Student: The target is a class I SAM-dependent methyltransferase from Chloroflexota, possibly just one domain of it: MVHALSEARRALRPGGRLIDLRPTMRNRRVELDLAGATLFLGEIDSSCTFSDHVAANASLDAALAAGDIRLEHKTAFAYVTDLDSLADLREFEAGFRRSVMPESIYEQIRLLTADETEDFLIRVRREIMIARYRRMPDTVLTESQ

The starting binder is a 77-residue minibinder: NEEEEIEEKDYEASNKDDMKKILKKFLGDKYGEFIDKILEVFGFDDDDDDDDDDITISFYNDDDDFYIIIIQDTKNN

Backbone model:
């Protein structure tokens, strides 16, 4: 993350744009849609990934403070993954490298969906940040352009 | 290192449609709203910025964490 961001900043010429898009440091939230209601079941613990995001944020903050870049736009939005079954949620979890799915989430879904006559939907909600920066002109050189 | 990262240095785009194709390749069809938000924030103003700018996309996704870093070099250097 920090390495890719540093390479991008090094390649960026004055007047160029940089987009930084990544999850925020908020854990993913797991919800169950059942019988017209939405139930919050818990969070996926992704705190093991936060040091990468802290380092990336510190790198951008340093560039902002130095006047190398200017923030033009920043927003956040929710990204939702829909899963139709516990098996799909297990497959989703199997992709984790460092995050932890609380077993209590599975236990709650099993209990709440024990009556198989009810359709349900598992939702994993993630907050995503997107920011646009502008590379500022070098202030030392005023040569003809 | 290519194990969890996608090679992105050869992904060049000069317009909205090219960028959308590249993003769709890495994010898949189910991320259509996501791609539209990226394009909106990037600031392709309805073909006003169809200049021949080099756009580089750095992409990483391991289903646990991800990032997308996009740069657009200007032609002033």
């Amino acid at each position: 993350m920090v390495h890719a961001l540093s390479e991008a900043r090094r390649a960026l010429r004055p007047g160029g744009r940089l987009i930084d898009l990544r999850p925020t440091m908020r854990n993913r939230r797991v919800e169950l849609d059942l019988a017209g209601a939405t139930l919050f079941l818990g969070e996926i613990d992704s705190s093991c990934t936060f040091s990468d995001h802290v380092a990336a944020n510190a790198s951008l903050d340093a560039a902002l403070a130095a006047g190398d870049i200017r923030l033009e736009h920043k927003t956040a939005f929710a990204y939702v993954t829909d899963l139709d079954s516990l098996a799909d949620l297990r497959e989703f979890e199997a992709g984790f490298r460092r995050s932890v799915m609380p077993e209590s989430i599975y236990e709650q879904i099993r209990l709440l969906t024990a009556d198989e006559t009810e359709d349900f939907l598992i939702r994993v909600r993630r907050e995503i940040m997107i920011a646009r920066y502008r590379r500022m002109p070098d202030t030392v050189l005023t040569e003809s352009q | 290192n290519e194990e969890e990262e996608i090679e992105e240095k050869d992904y060049e785009a000069s317009n909205k449609d090219d960028m959308k194709k590249i993003l769709k390749k890495f994010l898949g069809d189910k991320y259509g709203e996501f791609i539209d938000k990226i394009l909106e924030v990037f600031g392709f103003d309805d073909d006003d910025d169809d200049d021949d700018d080099d756009i580089t996309i750095s992409f990483y996704n391991d289903d646990d964490d991800f990032y997308i870093i996009i740069i657009q070099d200007t032609k002033n250097n």

Where do they meet?

Tutor: The binder's third strand pairs with the target strand running through R17, I19 and L21. Its second helix lies against target L21, H73, F77, I128 and I130, and its acidic loop at 62 to 65 sits by target R28, H53 and G95 to S99. These structures are models, and every effect on binding is a prediction drawn from them.

Student: Trial 1 changes the binder's D to W at position 64. What happens?

Tutor: Predicted binding is much weaker. Loop residue D64 forms a salt bridge with target R28 and hydrogen bonds to S99 and the backbone of R97 to S99. With W, no reliable pose emerges. A bulky indole probably cannot replace a small carboxylate in this polar niche.

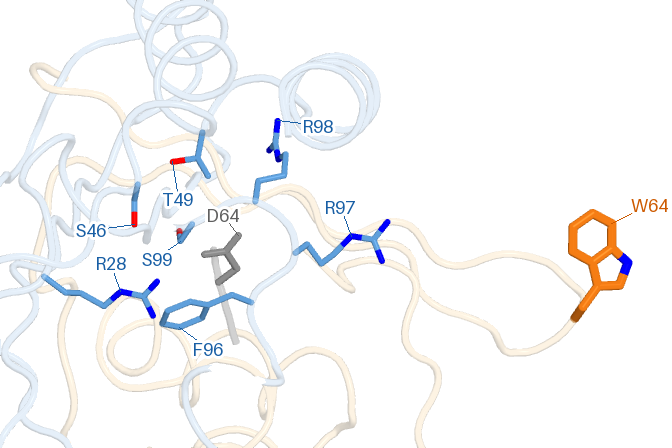
D to W at position 64, laid onto the earlier pose near target R28 and R97 to S99, with the old side chain gray, the new one orange and target residues blue. Each close-up shows one of several predicted models, with close polar atoms joined by dashes; the text counts only contacts that most of the models share.

Student: Trial 2 combines F to L at position 34, F to H at position 42 and I to L at position 69.

Tutor: That is a poorer predicted binder. In the current lead, helix residues F34 and F42 rest on target strand residues, including F77 and I19 respectively, while strand residue I69 touches target A4 and L5. The variant's placement is uncertain. Disturbed hydrophobic packing is plausible, but no single mutation can be blamed.

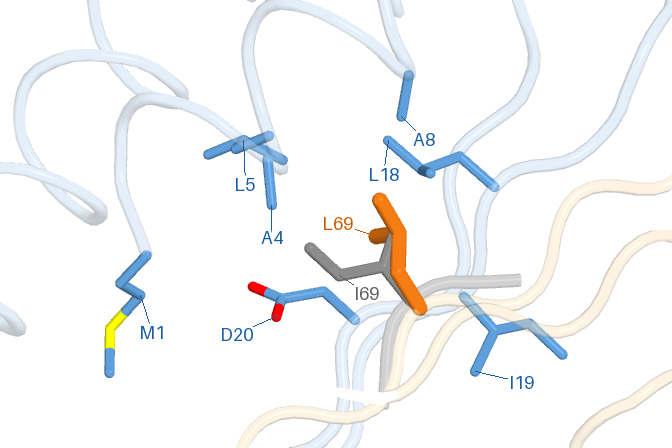
I to L at position 69, with target A4, L5, A8 and L18.

Student: Trial 3 has K to P at position 37, F to I at position 66 and Q to A at position 72.

Tutor: These are expected to hurt badly. Binder K37 lies against target F77, F66 contacts L21, P23 and I128, and Q72 pairs with R17's backbone. The variant has no dependable pose. Proline tends to break helices, making it a suspect, though this trial cannot separate the mutations.

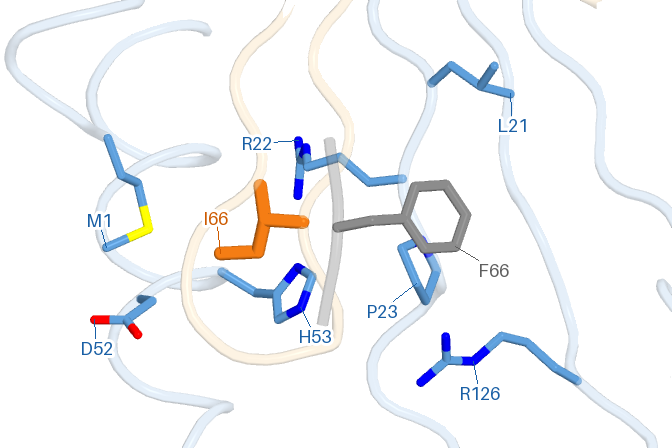
F to I at position 66, with target L21, R22 and P23.

Student: What about trial 4, D to H at position 65?

Tutor: Predicted binding is weaker. Binder D65 touches target T49 and hydrogen-bonds to H53, but lies near the like charge of D52. Histidine removes that negative charge, yet the model cannot settle on a pose. Its ring may be too large here.

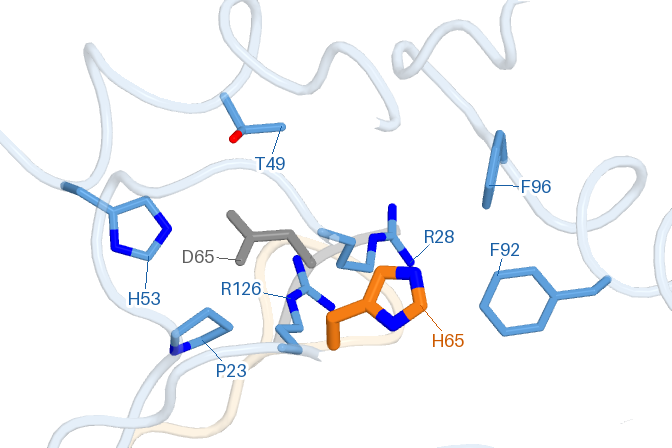
D to H at position 65, laid onto the earlier pose near target T49, H53 and R126.

Student: Trial 5 takes D to E at position 65, Q to M at position 72 and N to V at position 76.

Tutor: The set is expected to hurt. Binder E65 gains a salt bridge with target R126 but loses the bond to H53. M72 keeps its backbone pairing and leans on R17, while position 76 stays out of steady contact. The pose shifts, pulling binder I71 from target A11 and L12, and D62 from R97. Those losses may outweigh the new bridge.

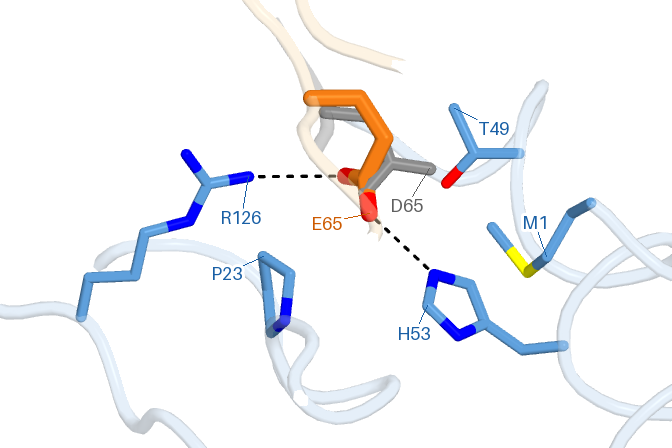
D to E at position 65, with target T49, H53 and R126.

Student: Trial 6 is F to Y at position 66.

Tutor: Predicted binding is about the same, so the current lead stays. The ring trades target L21, P23 and I128 for M1 and R22, with a hydrogen bond to M1's backbone. In the shifted pose, binder Y60 reaches target E7 and A8, but D64 loses its bridge to R28. Gains and losses seem to cancel.

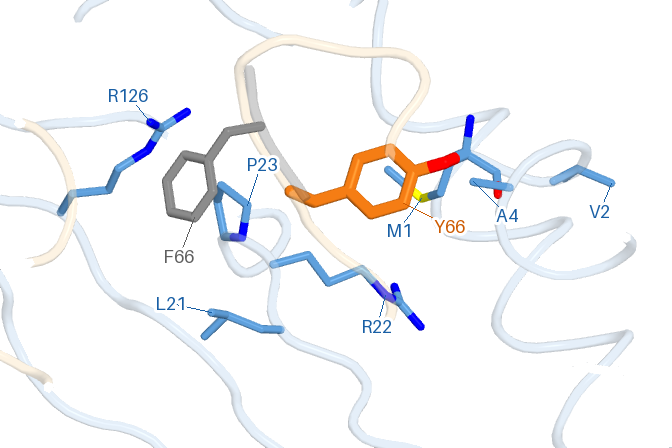
F to Y at position 66, with target M1, L21, R22 and P23.

Student: And trial 7, D to S at position 65?

Tutor: This is a better predicted binder and becomes the current lead. Serine only grazes target M1, H53 and R126, and binder I71 loses contact with A11 and L18, so extra packing is an unlikely explanation. Serine probably relieves repulsion from target D52 without the bulk of histidine or glutamate.

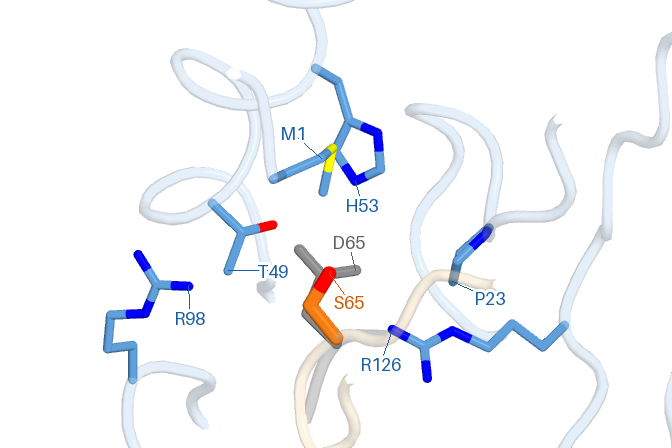
D to S at position 65, with target T49, H53 and R126.

Student: Trial 8 brings E to Q at position 3, K to Y at position 37 and Q to E at position 72.

Tutor: Predicted binding is far weaker. Beforehand, binder E3 just brushes target R97, K37 rests on F77, and Q72 pairs with R17. Glutamate beside that arginine might look attractive, but the variant cannot be placed reliably, and the contacts leave the cause unexplained.

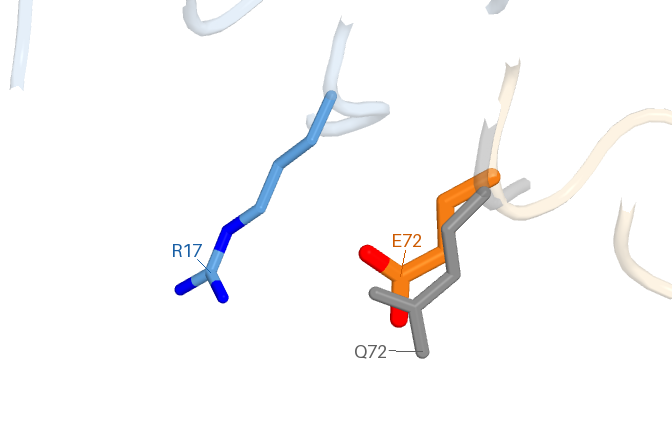
Q to E at position 72, with target R17.

Student: Trial 9 makes V to F at position 41, D to E at position 64 and K to R at position 75.

Tutor: Together they are expected to hurt greatly. Binder F41 adds contact with target T75, and position 75 of the binder still has no steady partner. E64 keeps its hydrogen bonds but loses the bridge to target R28. The pose moves, and binder F34 leaves L21. Either longer side chain, F41 or E64, could be displacing the binder.

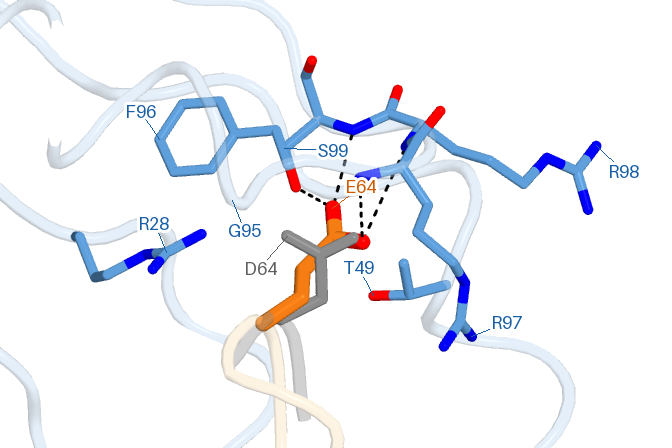
D to E at position 64, with target R28 and F96 to S99.

Student: Trial 10 has K to N at position 30, K to R at position 37 and D to H at position 64.

Tutor: It is a much poorer predicted binder. Binder N30 and R37 preserve the contacts with target Y79 and F77. H64, however, loses aspartate's salt bridge and hydrogen bonds, only skimming target G95 and R97. The shifted pose also loosens binder F34 and F66. Position 64 is the likeliest cause, consistent with the tryptophan result, though it is not isolated here.

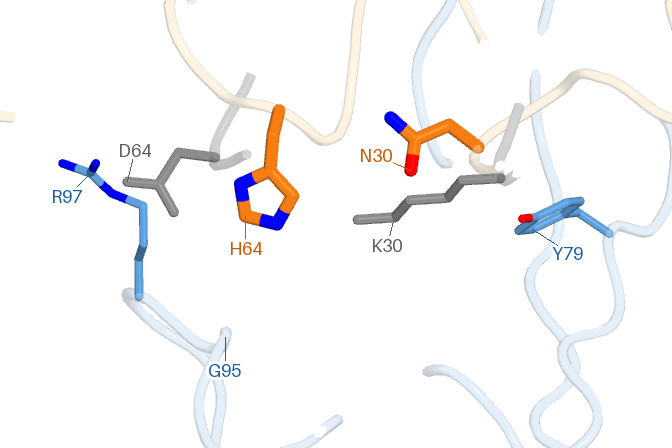
D to H at position 64 and K to N at position 30, with the old binder laid onto the new pose near target Y79, G95 and R97.

Student: Trial 11 tries E to S at position 33, D to L at position 53 and D to N at position 73.

Tutor: Predicted binding is stronger, and all three carry forward. Binder N73 exchanges a salt bridge with target R13 for hydrogen bonds to the backbone of A11 and R13; an amide can donate such bonds where a carboxylate cannot. Binder S33 eases off target Y79, L53 has no steady partner, and I70 gains contact with I19. N73 offers a plausible explanation, but the credit belongs to the set.

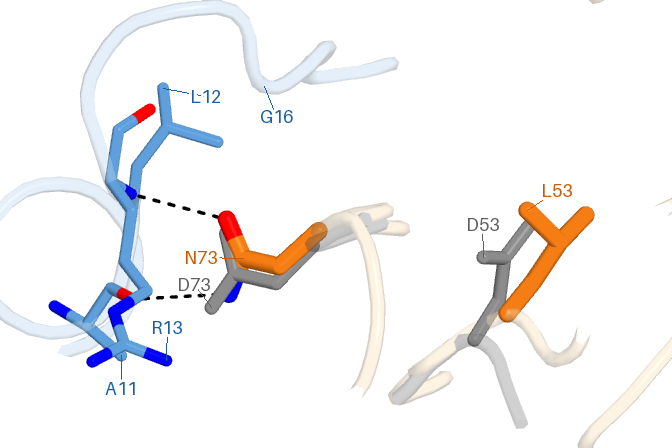
D to N at position 73 and D to L at position 53, with target A11, L12 and R13.

Student: Trial 12 is I to V at position 6, I to A at position 38 and D to V at position 63.

Tutor: That combination is expected to hurt. Binder V6 loses a faint contact with target R97, which V63 still touches. In the helix, A38 hardly reaches target L21 and I130, where isoleucine sits snugly, and F42 loses its backbone bond to R17. Underfilling that hydrophobic patch may be the cost.

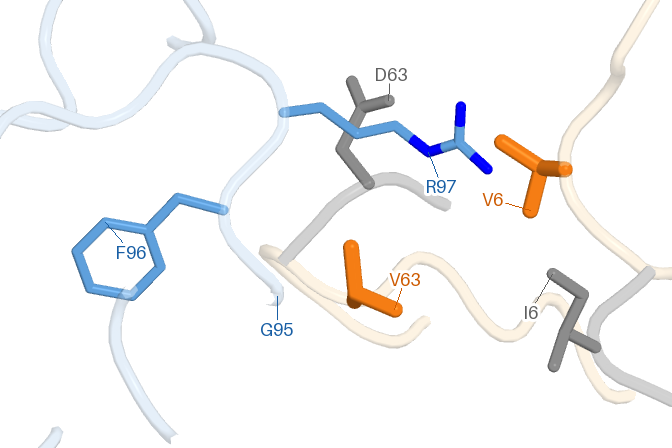
D to V at position 63 and I to V at position 6, with the old binder laid onto the new pose near target G95 to R97.

Student: Trial 13 is Q to A at position 72, by itself.

Tutor: It is expected to help, and joins the current lead. Backbone pairing with target R17 survives, since it needs no glutamine side chain, and binder K37 gains contact with I130. The smaller residue may let the binder settle better. This also suggests that trial 3 suffers from its other mutations.

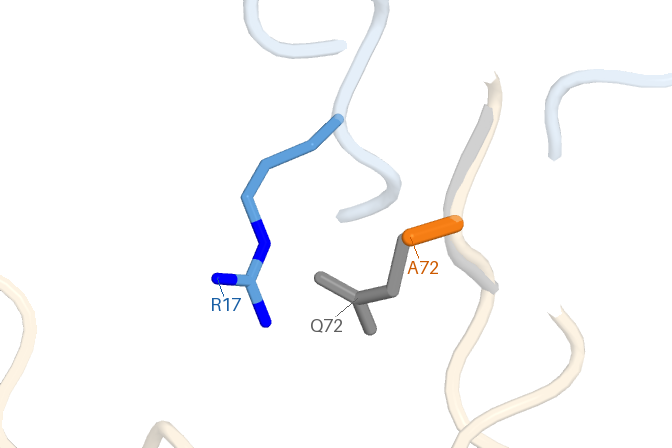
Q to A at position 72, with target R17.

Student: How about trial 14, D to E at position 48?

Tutor: The result is a better predicted binder, so this mutation is kept. Neither residue steadily touches the target. Elsewhere, binder D64 gains contact with target C48 and R97, including a bond to R97's backbone, while D63 loses one to R98. Any benefit seems indirect, and the contacts do not show how it arises.

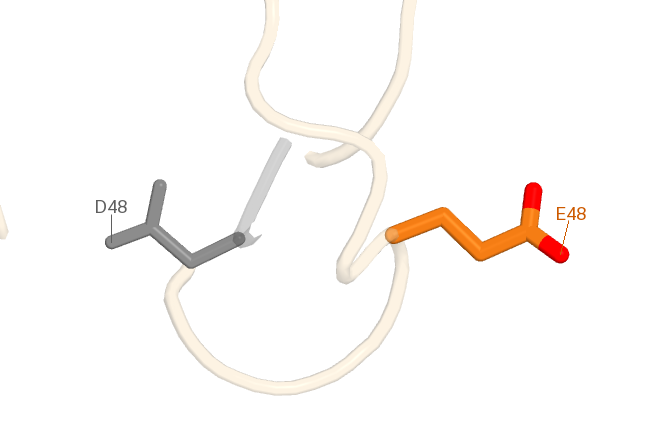
D to E at position 48, with the old binder laid onto the new pose and no target residue close enough to draw.

Student: Trial 15 changes N to F at position 76.

Tutor: Predicted binding is essentially unchanged, and the current lead stands. Binder N76 only brushes target R13, and phenylalanine finds no lasting partner. This loop position seems peripheral.

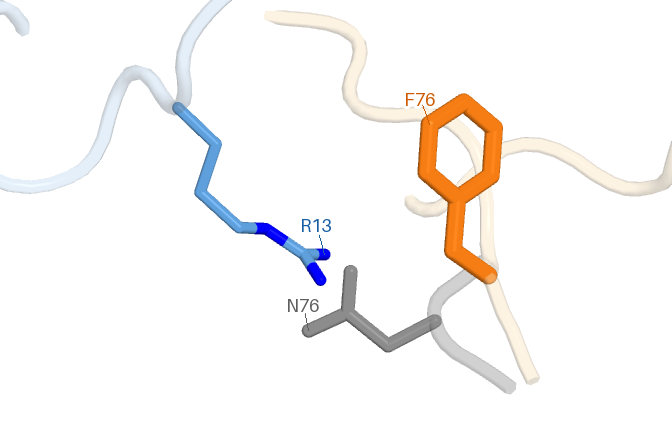
N to F at position 76, with target R13.

Student: Trial 16 is E to K at position 2.

Tutor: Predicted binding weakens, so it is dropped. Neither residue holds a steady target contact. Binder D64 regains its bridge to target R28 but loses contact with C48 and R98, and S65 leaves T49. Those exchanges do not clearly explain the outcome.

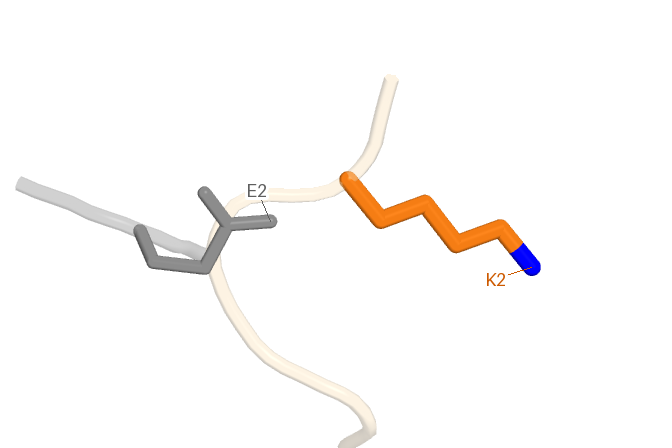
E to K at position 2, with the old binder laid onto the new pose and no target residue close enough to draw.

Student: Which design is best overall?

Tutor: The lead from trial 14, a far better predicted binder than the start, with a confidently modeled interface. It carries S33, E48, L53, S65, A72 and N73: NEEEEIEEKDYEASNKDDMKKILKKFLGDKYGSFIDKILEVFGFDDDEDDDDLDITISFYNDDDSFYIIIIANTKNN

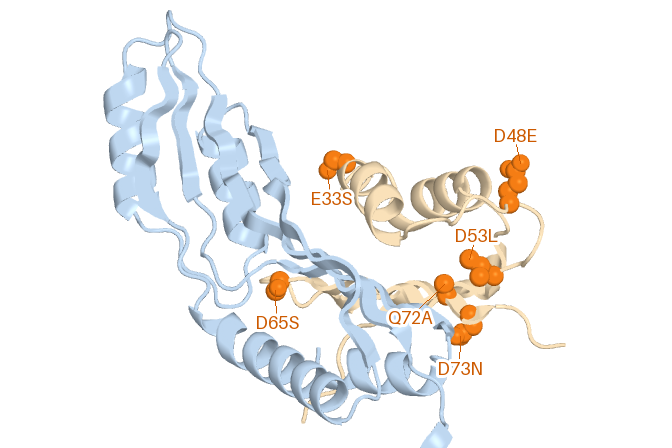
The final complex, with the target pale blue, the binder pale orange and side chains that differ from the start as orange spheres.

Student: So what does this target want from a binder?

Tutor: The predictions favor a strand whose positions 68, 70 and 72 pair with the backbone of target L21, I19 and R17, with I69 and I71 against the target's first helix. Alanine suits 72, and an aromatic ring fits at 66. The binder's helix supplies hydrophobic F34, I38, V41 and F42 to cover the target's sheet, though these are only varied in combination.

In the loop, the predictions favor aspartate at 64, bonded to target R97 to S99, and small, neutral serine at 65, near target D52 and H53. Asparagine at 73 suits the backbone around target R13, although its separate contribution is unknown.

They argue against larger residues at 64 or 65 and lysine at 2, and less certainly against proline at 37 or shrinking the helix's hydrophobic side chains. A new salt bridge is a poor guide on its own: what seems to count is whether the strand, helix and loop all stay seated.